# Mutating an antibody Fv against pseudouridine synthase B

A tyrosine in a surface loop, flanked by a threonine and an arginine, marked the site on ribosomal large subunit pseudouridine synthase B from a Sneathiellales bacterium. The binder was an antibody Fv, numbered sequentially along each chain. Every structure and every verdict on binding came from computation, not measurement.

Target: MDLLPIKERLFTVGRLDKDTEGLLILTNDGDLTFRLTHPSHEFNKIYEGLVKGLPSTGELKLFAEGVQIEDDDHTLHTTAPASVQVIKTYRSTALLEMTIHEGRKRQIRKMCAAIGHPVIHLKRTAIGSITLKELKAGEWRYLTEEEIRYLRGEKDD

Starting Fv: VH: QVQLVQSGAEVRKPGASVTVSCKTSGYTFDDYAIVWVRQAPGQGLEWMGVILQYSDKPYFAQKFKGRVTLTRDTSTSTVFMELSSLRSDDTAIYYCARDSNEPYSWGDPSPLDFWGQGTLVTVSS VL: DIVMTQSPLSLPVTPGEAASISCRSSQSLPFRFGLSDLDWYLQKPGQSPQLLIYLSSIRDTGVPHRFSGSGSGTEFTLKISRVEAEDVGVYYCMQTKKGYTFGQGTKVEIK

In silico complex, binder last:
């Protein structure tokens, strides 16, 4: 908020864990804020994550089909279907691209830990079709008209 | 275990060519690129070129373009580096090394995680 | 072309002392997560180079924790918190943003 040269009052849309970098959306539109943060309106969220070890095909399948994770109140949940792809490997770490449509607190980190490959670094790169493009940490841009229509559910056919 | 085993030492006269082989084992040969690096006596490491997985397409450091040929034989899991028009300052230890990058990140240089034992090439008259 | 410059080129150390090696690139080497396309290798006497650190700060498997890498942009550092006799050799940084380019090497030896 205080890093932006904008006169209007802005609210953050959702949260990004403090140890996770990446995309955060700001708006002064109350209807859009409600729509984006309400549990019944989940957009796909795309993450890049550097994880410890090299996930096997079976472990990646488990991530994609659903894993059991625990919320802060110790309630257990089986995660919804997700996608995961290995982008690049090193000898003892792997870079993954992961897509979830849920937004449970620290969900990606919990899912990766559950398959035995804890996250070292994590970055959210997209919410739906909205990407960082060329933004760096601390930078900002206006959403395009197409992006705004998408977030409001105003799809073209 | 991943291994890269190179052919033995070579002696050549100026103007000749030399070929060094690098036989790989312990991994799927076609999934990783092989990089060639040399080290002249008492000198540092110098990248020569890379032969990519999948396409067999080589790329070379500018200094070596036109003199280095990289080929590979999938049936024997072996990469070959030929250096032509040898000069005395080509006397060096030649290393092959595996780029750690998986095949889906084509052309994206990565750490060199496994190295051959080195092959001494001596060029003298 | 990216030029890699190491300093010092020779580093005599007493066992148990800390050592610090600098590497500077002519261009920024960003990867992701504040990491960089900058690796560190050790070549012990008579041996092939071996990977120590990749992505500027990630230790390879089996590398002792006394080795640490840091830096971003164009300036990078390898630190050895307590030098041991087995740490002698030549240390190289290498960039992987555009091809493969090594620094000149830093020879670490016991004085």
């Amino acid at each position: 908020m205080d890093l932006l040269p904008i006169k209007e009052r802005l609210f953050t849309v959702g949260r990004l864990d403090k140890d996770t970098e990446g995309l955060l959306i700001l708006t002064n539109d109350g209807d859009l804020t409600f729509r984006l943060t309400h549990p019944s309106h989940e957009f796909n969220k795309i993450y890049e994550g550097l994880v410890k070890g090299l996930p096997s095909t079976g472990e990646l399948k488990l991530f994609a089909e659903g894993v059991q994770i625990e919320d802060d109140d110790h309630t257990l949940h089986t995660t919804a279907p997700a996608s995961v792809q290995v982008i690049k490997t090193y000898r003892s770490t792997a870079l993954l691209e992961m897509t979830i449509h849920e937004g449970r607190k620290r969900q990606i980190r919990k899912m990766c830990a559950a398959i035995g490959h804890p996250v070292i670094h994590l970055k959210r790169t997209a919410i739906g079709s909205i990407t960082l493009k060329e933004l760096k940490a601390g930078e900002w841009r206006y959403l395009t008209e197409e992006e705004i229509r998408y977030l409001r559910g105003e799809k073209d056919d | 275990q991943v291994q890269l085993v190179q052919s033995g030492a070579e002696v050549r006269k100026p103007g000749a060519s030399v070929t060094v082989s690098c036989k790989t084992s312990g991994y799927t040969f076609d999934d990783y690129a092989i990089v060639w690096v040399r080290q002249a006596p008492g000198q540092g490491l110098e990248w020569m070129g890379v032969i990519l997985q999948y396409s067999d397409k080589p790329y070379f450091a500018q200094k070596f373009k036109g003199r280095v040929t990289l080929t590979r034989d999938t049936s024997t899991s072996t990469v070959f580096m030929e250096l032509s028009s040898l000069r005395s300052d080509d006397t060096a230890i030649y290393y092959c090394a595996r780029d750690s990058n998986e095949p889906y990140s084509w052309g994206d240089p990565s750490p060199l995680d496994f190295w051959g034992q080195g092959t001494l090439v001596t060029v003298s008259s | 072309d990216i030029v890699m410059t190491q300093s010092p080129l020779s580093l005599p150390v007493t066992p148990g002392e800390a050592a610090s090696i600098s590497c500077r690139s002519s261009q920024s080497l960003p990867f992701r997560f504040g990491l960089s396309d900058l690796d560190w290798y050790l070549q012990k006497p008579g041996q092939s180079p071996q990977l120590l650190i990749y992505l500027s700060s990630i230790r390879d498997t089996g590398v002792p924790h006394r080795f640490s890498g840091s830096g971003s942009g164009t300036e990078f550092t390898l630190k050895i918190s307590r030098v041991e006799a087995e740490d002698v050799g030549v240390y190289y940084c290498m960039q992987t943003k555009k091809g493969y380019t090594f620094g000149q090497g830093t020879k670490v030896e016991i004085k």

Each mutant was built on, and compared with, the best design so far, called the parent sequence.

(1) Light Tyr54Gly + Leu55Val altered two residues that packed on target Tyr90; Tyr54 also hydrogen-bonded to target Ser92 and Thr93. Predicted binding got far worse. No reliable pose emerged, perhaps because both smaller side chains withdrew support from the loop.

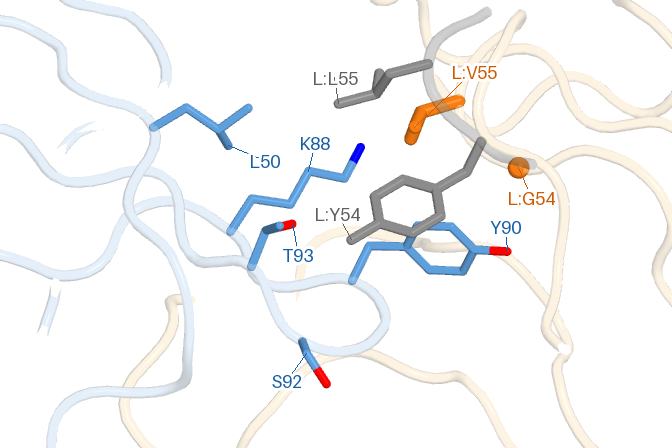
Light Tyr54Gly + Leu55Val near target Tyr90, Ser92 and Thr93, with old side chains gray, new ones orange and target residues blue. These views use one predicted model apiece and draw its polar contacts as dashes; the text goes by what most predictions agree on, which may be fewer bonds.

(2) In heavy Tyr32Thr + Ser100Gly + Glu102Leu, Tyr32 had made no steady contact, Ser100 had grazed target Thr89 and Tyr90, and Glu102 had packed on Thr89. Computationally, this mutant bound better, and it became the parent sequence. Gly100 and Leu102 only brushed Thr89 and Thr32 stayed clear, so the contacts did not explain the gain.

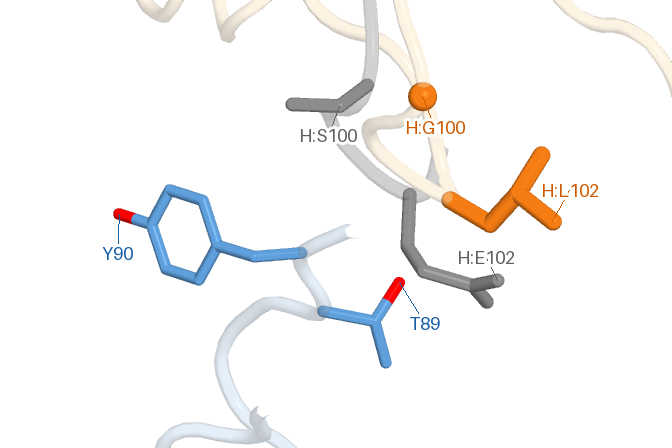
Heavy Ser100Gly + Glu102Leu beside target Thr89 and Tyr90.

(3) Heavy Asn101Gln + Asp108Glu lengthened two side chains near target Lys88, which Asn101 packed against and Asp108 touched lightly in this parent. The mutant was predicted to lose affinity. Gln101 only skimmed Lys88 and Thr89, and Glu108 remained marginal, suggesting that the extra length loosened the fit.

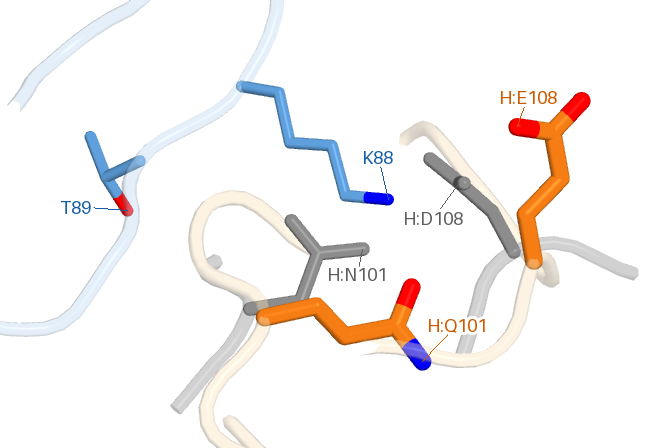
Heavy Asn101Gln + Asp108Glu beside target Lys88 and Thr89.

(4) Light Asp60Trp replaced a CDR-L2 residue that packed on target Arg91 and formed a salt bridge with it. Modelled binding fell sharply. The Fv found no dependable pose; a bulky, neutral indole probably suited this polar spot poorly.

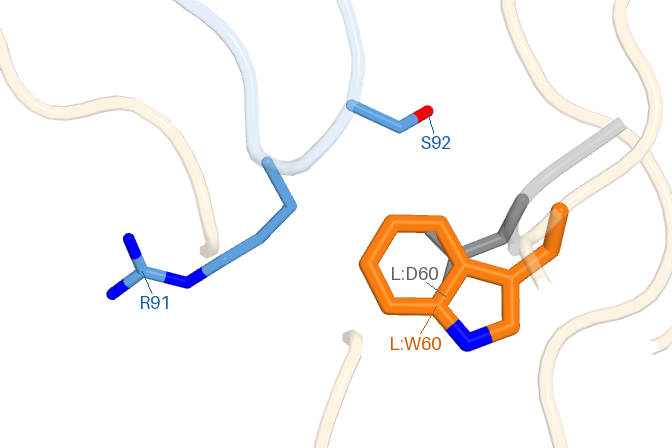
Light Asp60Trp near target Arg91 and Ser92.

(5) Light Phe31Met exchanged a CDR-L1 ring that rested on target Tyr90 and Leu95. The computed complex compared very unfavorably with the parent's. Its pose was uncertain, suggesting that a flexible hydrophobic chain could not stand in for a flat, rigid ring.

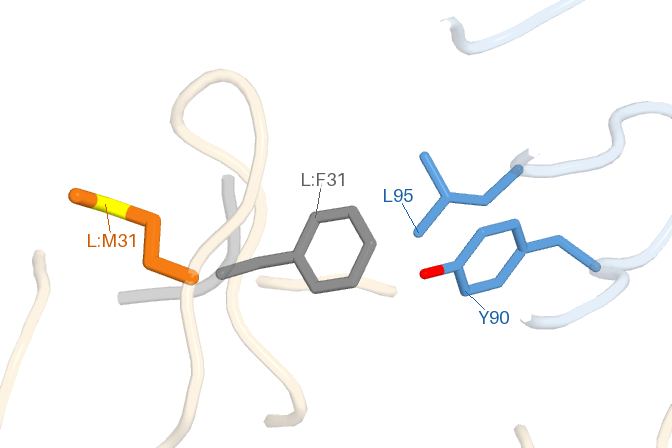
Light Phe31Met near target Tyr90 and Leu95.

(6) Heavy Pro111Asp changed a CDR-H3 residue that packed on target Tyr90. The mutant was predicted to gain affinity and became the parent sequence. Asp111 kept that contact, packed on target Arg91 and hydrogen-bonded to its backbone, while heavy Gly100, Asn101 and Leu102 gained hydrogen bonds to target Thr89. Exchanging the rigid proline for a hydrogen-bond acceptor may have let CDR-H3 settle closer.

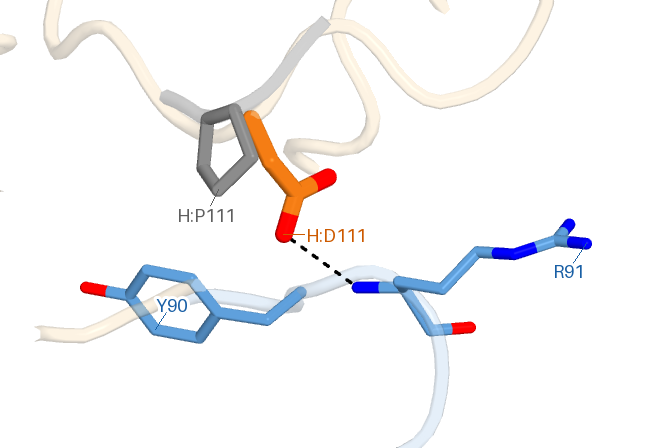
Heavy Pro111Asp beside target Tyr90 and Arg91.

(7) Heavy Ser105Gly + Ser110Asp removed two serines: Ser105 had no steady contact, whereas Ser110 hydrogen-bonded to the backbone of target Thr89 and packed on Tyr90. Binding got much worse in the prediction. No trustworthy pose remained, possibly because aspartate could not donate a hydrogen bond as serine could.

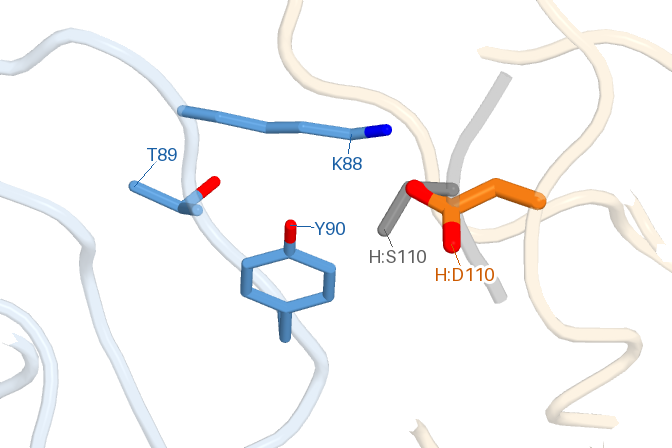
Heavy Ser110Asp near target Lys88, Thr89 and Tyr90.

(8) Heavy Tyr104Asp + Ser110Thr changed the same Ser110, along with a tyrosine that grazed target Val86 and Ile87. Computationally, it bound far less well than the parent sequence. The pose was unresolved. Threonine kept a hydroxyl, so either its methyl group crowded the site or Tyr104 mattered more than its contacts implied.

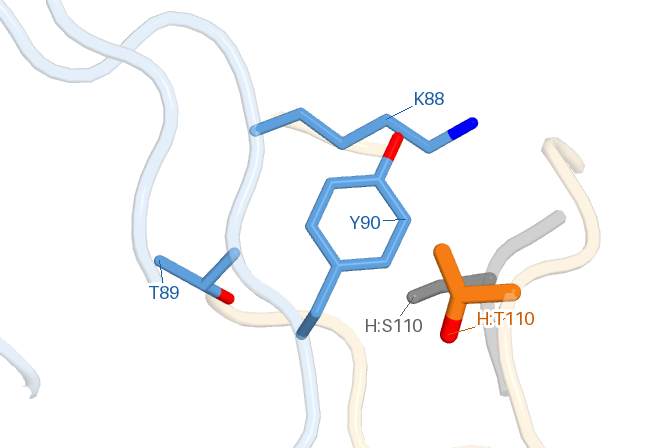
Heavy Ser110Thr near target Lys88, Thr89 and Tyr90.

(9) Heavy Ser105Gly came with light Leu35Arg + Asp60Arg. Ser105 lacked a steady partner, Leu35 brushed target Leu50 and His121, and Asp60 paired with target Arg91. A large loss of affinity was predicted, without a credible pose. Repulsion between light Arg60 and target Arg91 was one plausible cause.

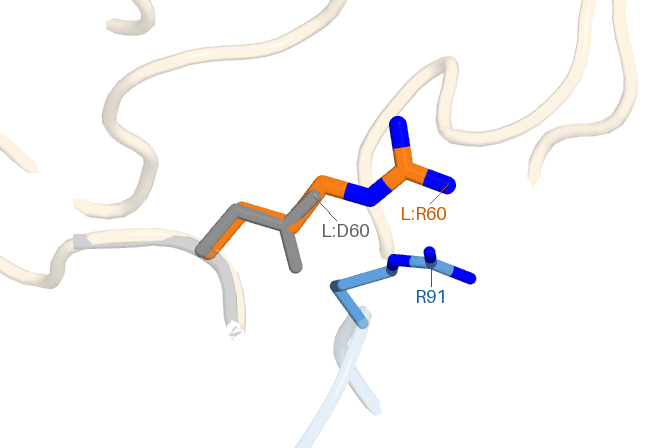
Light Asp60Arg, overlaid on the parent's pose, near target Arg91.

(10) Heavy Asp111Trp was combined with light Tyr54Gln + Thr61His. Asp111 and Tyr54 both gripped target Tyr90 and Arg91, Tyr54 also bonded to Ser92 and Thr93, and Thr61 skimmed target Ser92. Predicted binding deteriorated greatly. No pose was convincing, perhaps because both chains' hold on the loop was disturbed at once.

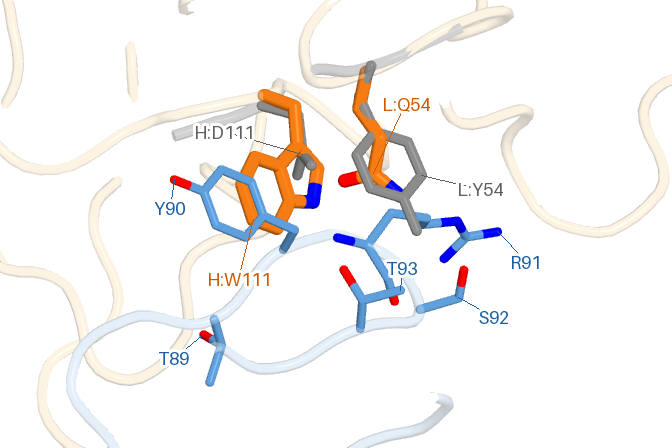
Light Tyr54Gln and heavy Asp111Trp, overlaid on the parent's pose, along target Thr89 to Thr93.

(11) Heavy Asp108Ser joined light Phe33Lys + Tyr54Trp. Asp108 formed a salt bridge with target Lys88, Tyr54 held the target loop, and Phe33 lay across target Glu48 to Leu50, Leu95 and His121 to Lys123. The modelled mutant compared very poorly with the parent sequence and had no settled pose. A charge on that partly hydrophobic patch may have been costly, though the other mutations could also have contributed.

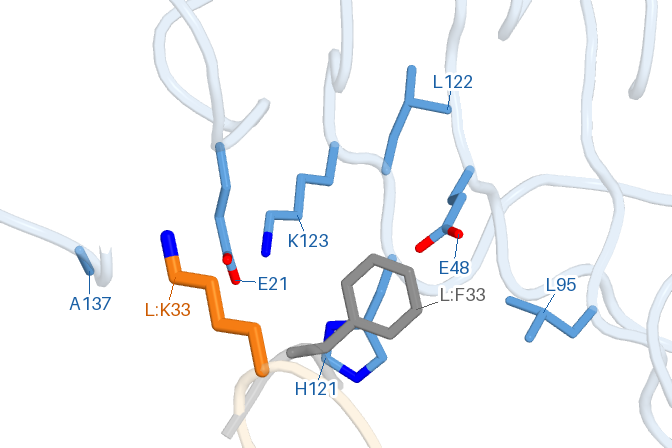
Light Phe33Lys, overlaid on the parent's pose, among target Glu48, Leu95, His121, Leu122 and Lys123.

(12) In heavy Gly100Ala + Ser105Val + Asp111Pro, Gly100 had bonded through its backbone to target Thr89, Ser105 had been free, and Asp111 had held target Tyr90 and Arg91. Affinity was expected to drop. Ala100 barely reached Thr89 and Arg91, Val105 stayed free, and Pro111 retained only Tyr90. Heavy Ser110 lost its contacts and light Leu51 left target Arg91. As this reversed mutant 6, proline was the likeliest cause.

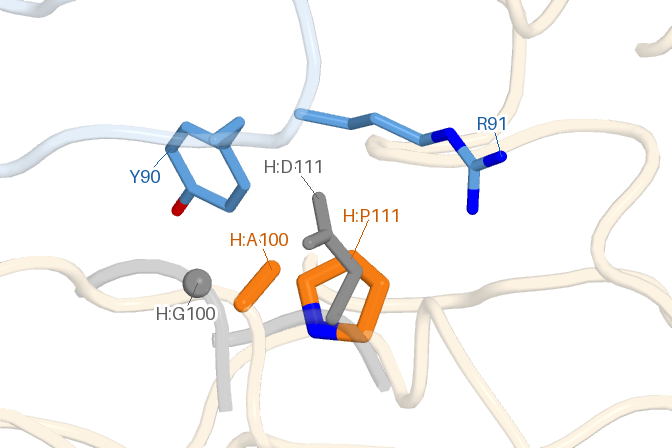
Heavy Gly100Ala + Asp111Pro beside target Tyr90 and Arg91.

(13) Heavy Tyr104Gly + Asp111Glu accompanied light Lys97Arg. Tyr104 brushed target Val86 and Ile87, Asp111 bonded to the target Arg91 backbone, and Lys97 had no steady contact. Computed binding became far worse, with no reliable pose. Glutamate may have been too long, or glycine may have left CDR-H3 too flexible.

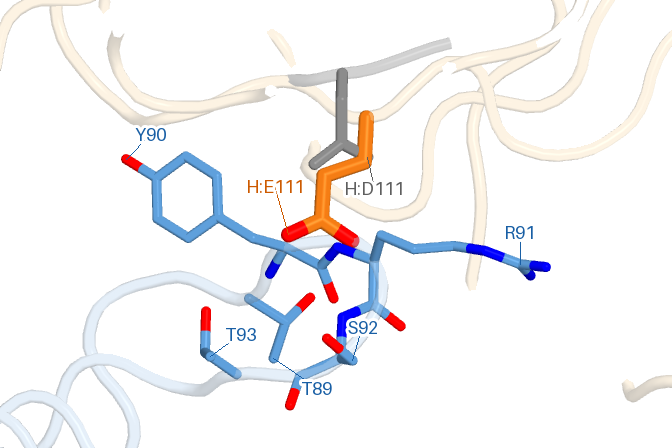
Heavy Asp111Glu, overlaid on the parent's pose, along target Thr89 to Thr93.

(14) Heavy Gly100Ala was paired with light Tyr54Glu. Gly100 bonded to target Thr89, while Tyr54 packed on target Tyr90, Arg91 and Thr93 and bonded to Ser92 and Thr93. Computationally, the mutant bound better, and it became the parent sequence. Ala100 kept its bond and added packing on Tyr90. Glu54 hydrogen-bonded to the backbone of Arg91, Ser92 and Thr93 and to the Thr93 side chain. Light Ile58 gained packing on Thr93, and light Asp60 and Thr61 bonded to Ser92, although heavy Asp111 stopped packing on Arg91. The carboxylate plausibly suited the loop's backbone amides, but neither mutation was tested alone.

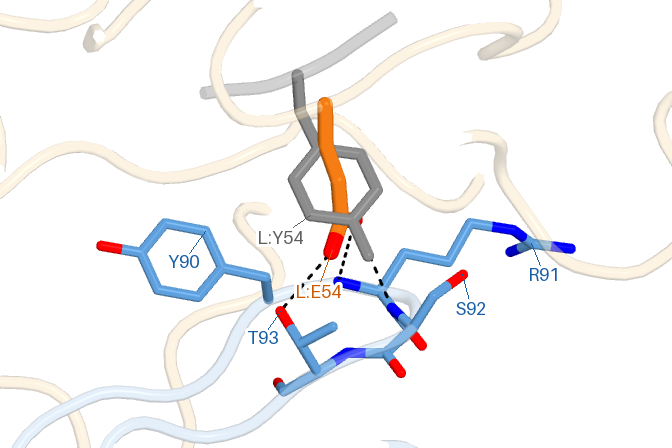
Light Tyr54Glu beside target Tyr90, Arg91, Ser92 and Thr93.

(15) Light Asp60Glu lengthened the residue that formed a salt bridge with target Arg91 and a hydrogen bond with Ser92. The mutant was predicted to keep about the same affinity and was not carried forward. Glu60 still packed on Arg91 and bonded to Ser92, but the salt bridge vanished, as did light Thr61's bond to Ser92 and heavy Ser110's packing on target Tyr90. A modest polar side chain apparently mattered more than the bridge itself.

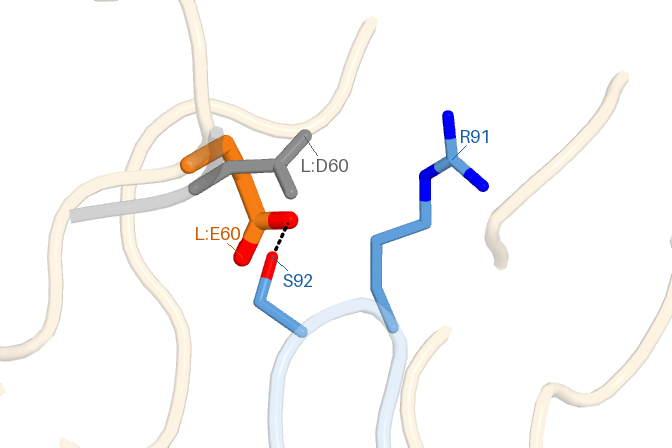
Light Asp60Glu beside target Arg91 and Ser92.

(16) Heavy Leu102Ile + Asp113Lys changed residues whose backbones bonded to target Thr89 and Arg91, respectively; Asp113 also packed on Arg91. Predicted binding worsened greatly, leaving no dependable pose. Lysine may have repelled the arginine, or isoleucine's branching may have strained CDR-H3.

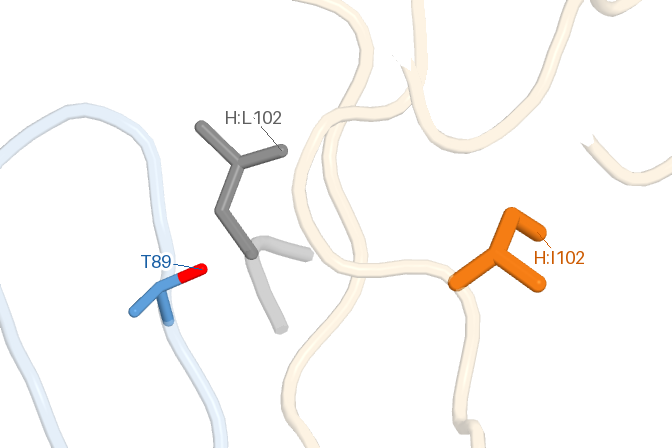
Heavy Leu102Ile, overlaid on the parent's pose, near target Thr89.

(17) Heavy Asn101Tyr + Asp108Gln came with light Leu55Val. Asn101 packed on target Lys88 and bonded to the Thr89 backbone, Asp108 formed the Lys88 salt bridge, and Leu55 packed on target Leu50 and Tyr90. In the model, binding compared very unfavorably with the parent's. The pose was uncertain, and added bulk, lost charge or reduced packing could each have been responsible.

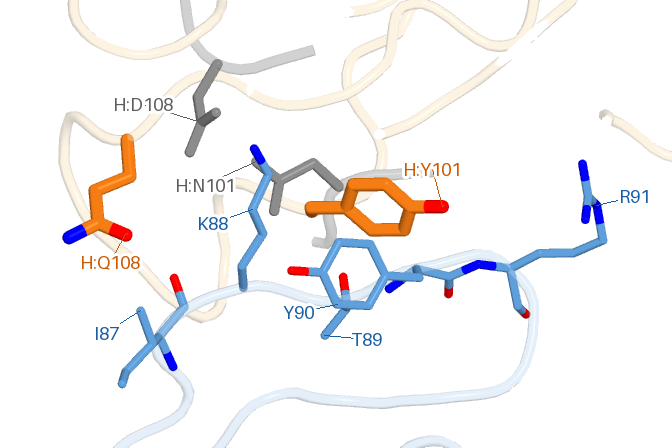
Heavy Asn101Tyr + Asp108Gln along target Ile87 to Arg91.

The best design was mutant 14, carrying heavy Tyr32Thr + Ser100Ala + Glu102Leu + Pro111Asp and light Tyr54Glu. It was predicted to bind far better than the starting Fv, although its modelled interface was only moderately confident.

Final Fv: VH: QVQLVQSGAEVRKPGASVTVSCKTSGYTFDDTAIVWVRQAPGQGLEWMGVILQYSDKPYFAQKFKGRVTLTRDTSTSTVFMELSSLRSDDTAIYYCARDANLPYSWGDPSDLDFWGQGTLVTVSS VL: DIVMTQSPLSLPVTPGEAASISCRSSQSLPFRFGLSDLDWYLQKPGQSPQLLIELSSIRDTGVPHRFSGSGSGTEFTLKISRVEAEDVGVYYCMQTKKGYTFGQGTKVEIK

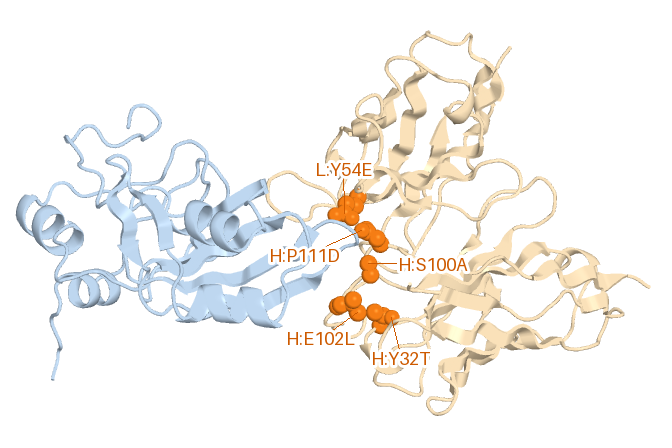
The final complex, with the target pale blue, the binder pale orange and side chains that differ from the start as orange spheres.

The predictions favored a binder that met the target's Lys88 to Thr93 stretch with hydrogen bonds and well-placed acids. The best design used aspartates at heavy 108 for target Lys88 and at heavy 111, heavy 113 and light 60 for target Arg91, with glutamate tolerated at light 60. Glutamate at light 54 engaged the loop backbone, and compact residues at heavy 100, 101 and 110 fitted around target Thr89. Hydrophobic contacts came from light Phe31 and Leu55 at target Tyr90, and from light Phe33 on the strands around target Leu95, beside the salt bridge from light Arg32 to target Glu48.

The clearest things to avoid were proline at heavy 111, tryptophan at light 60 and methionine in place of the light Phe31 ring. Positive charge near target Arg91 or at light 33, and larger side chains at heavy 101 or 110, were also disfavored, though only in combination with other mutations.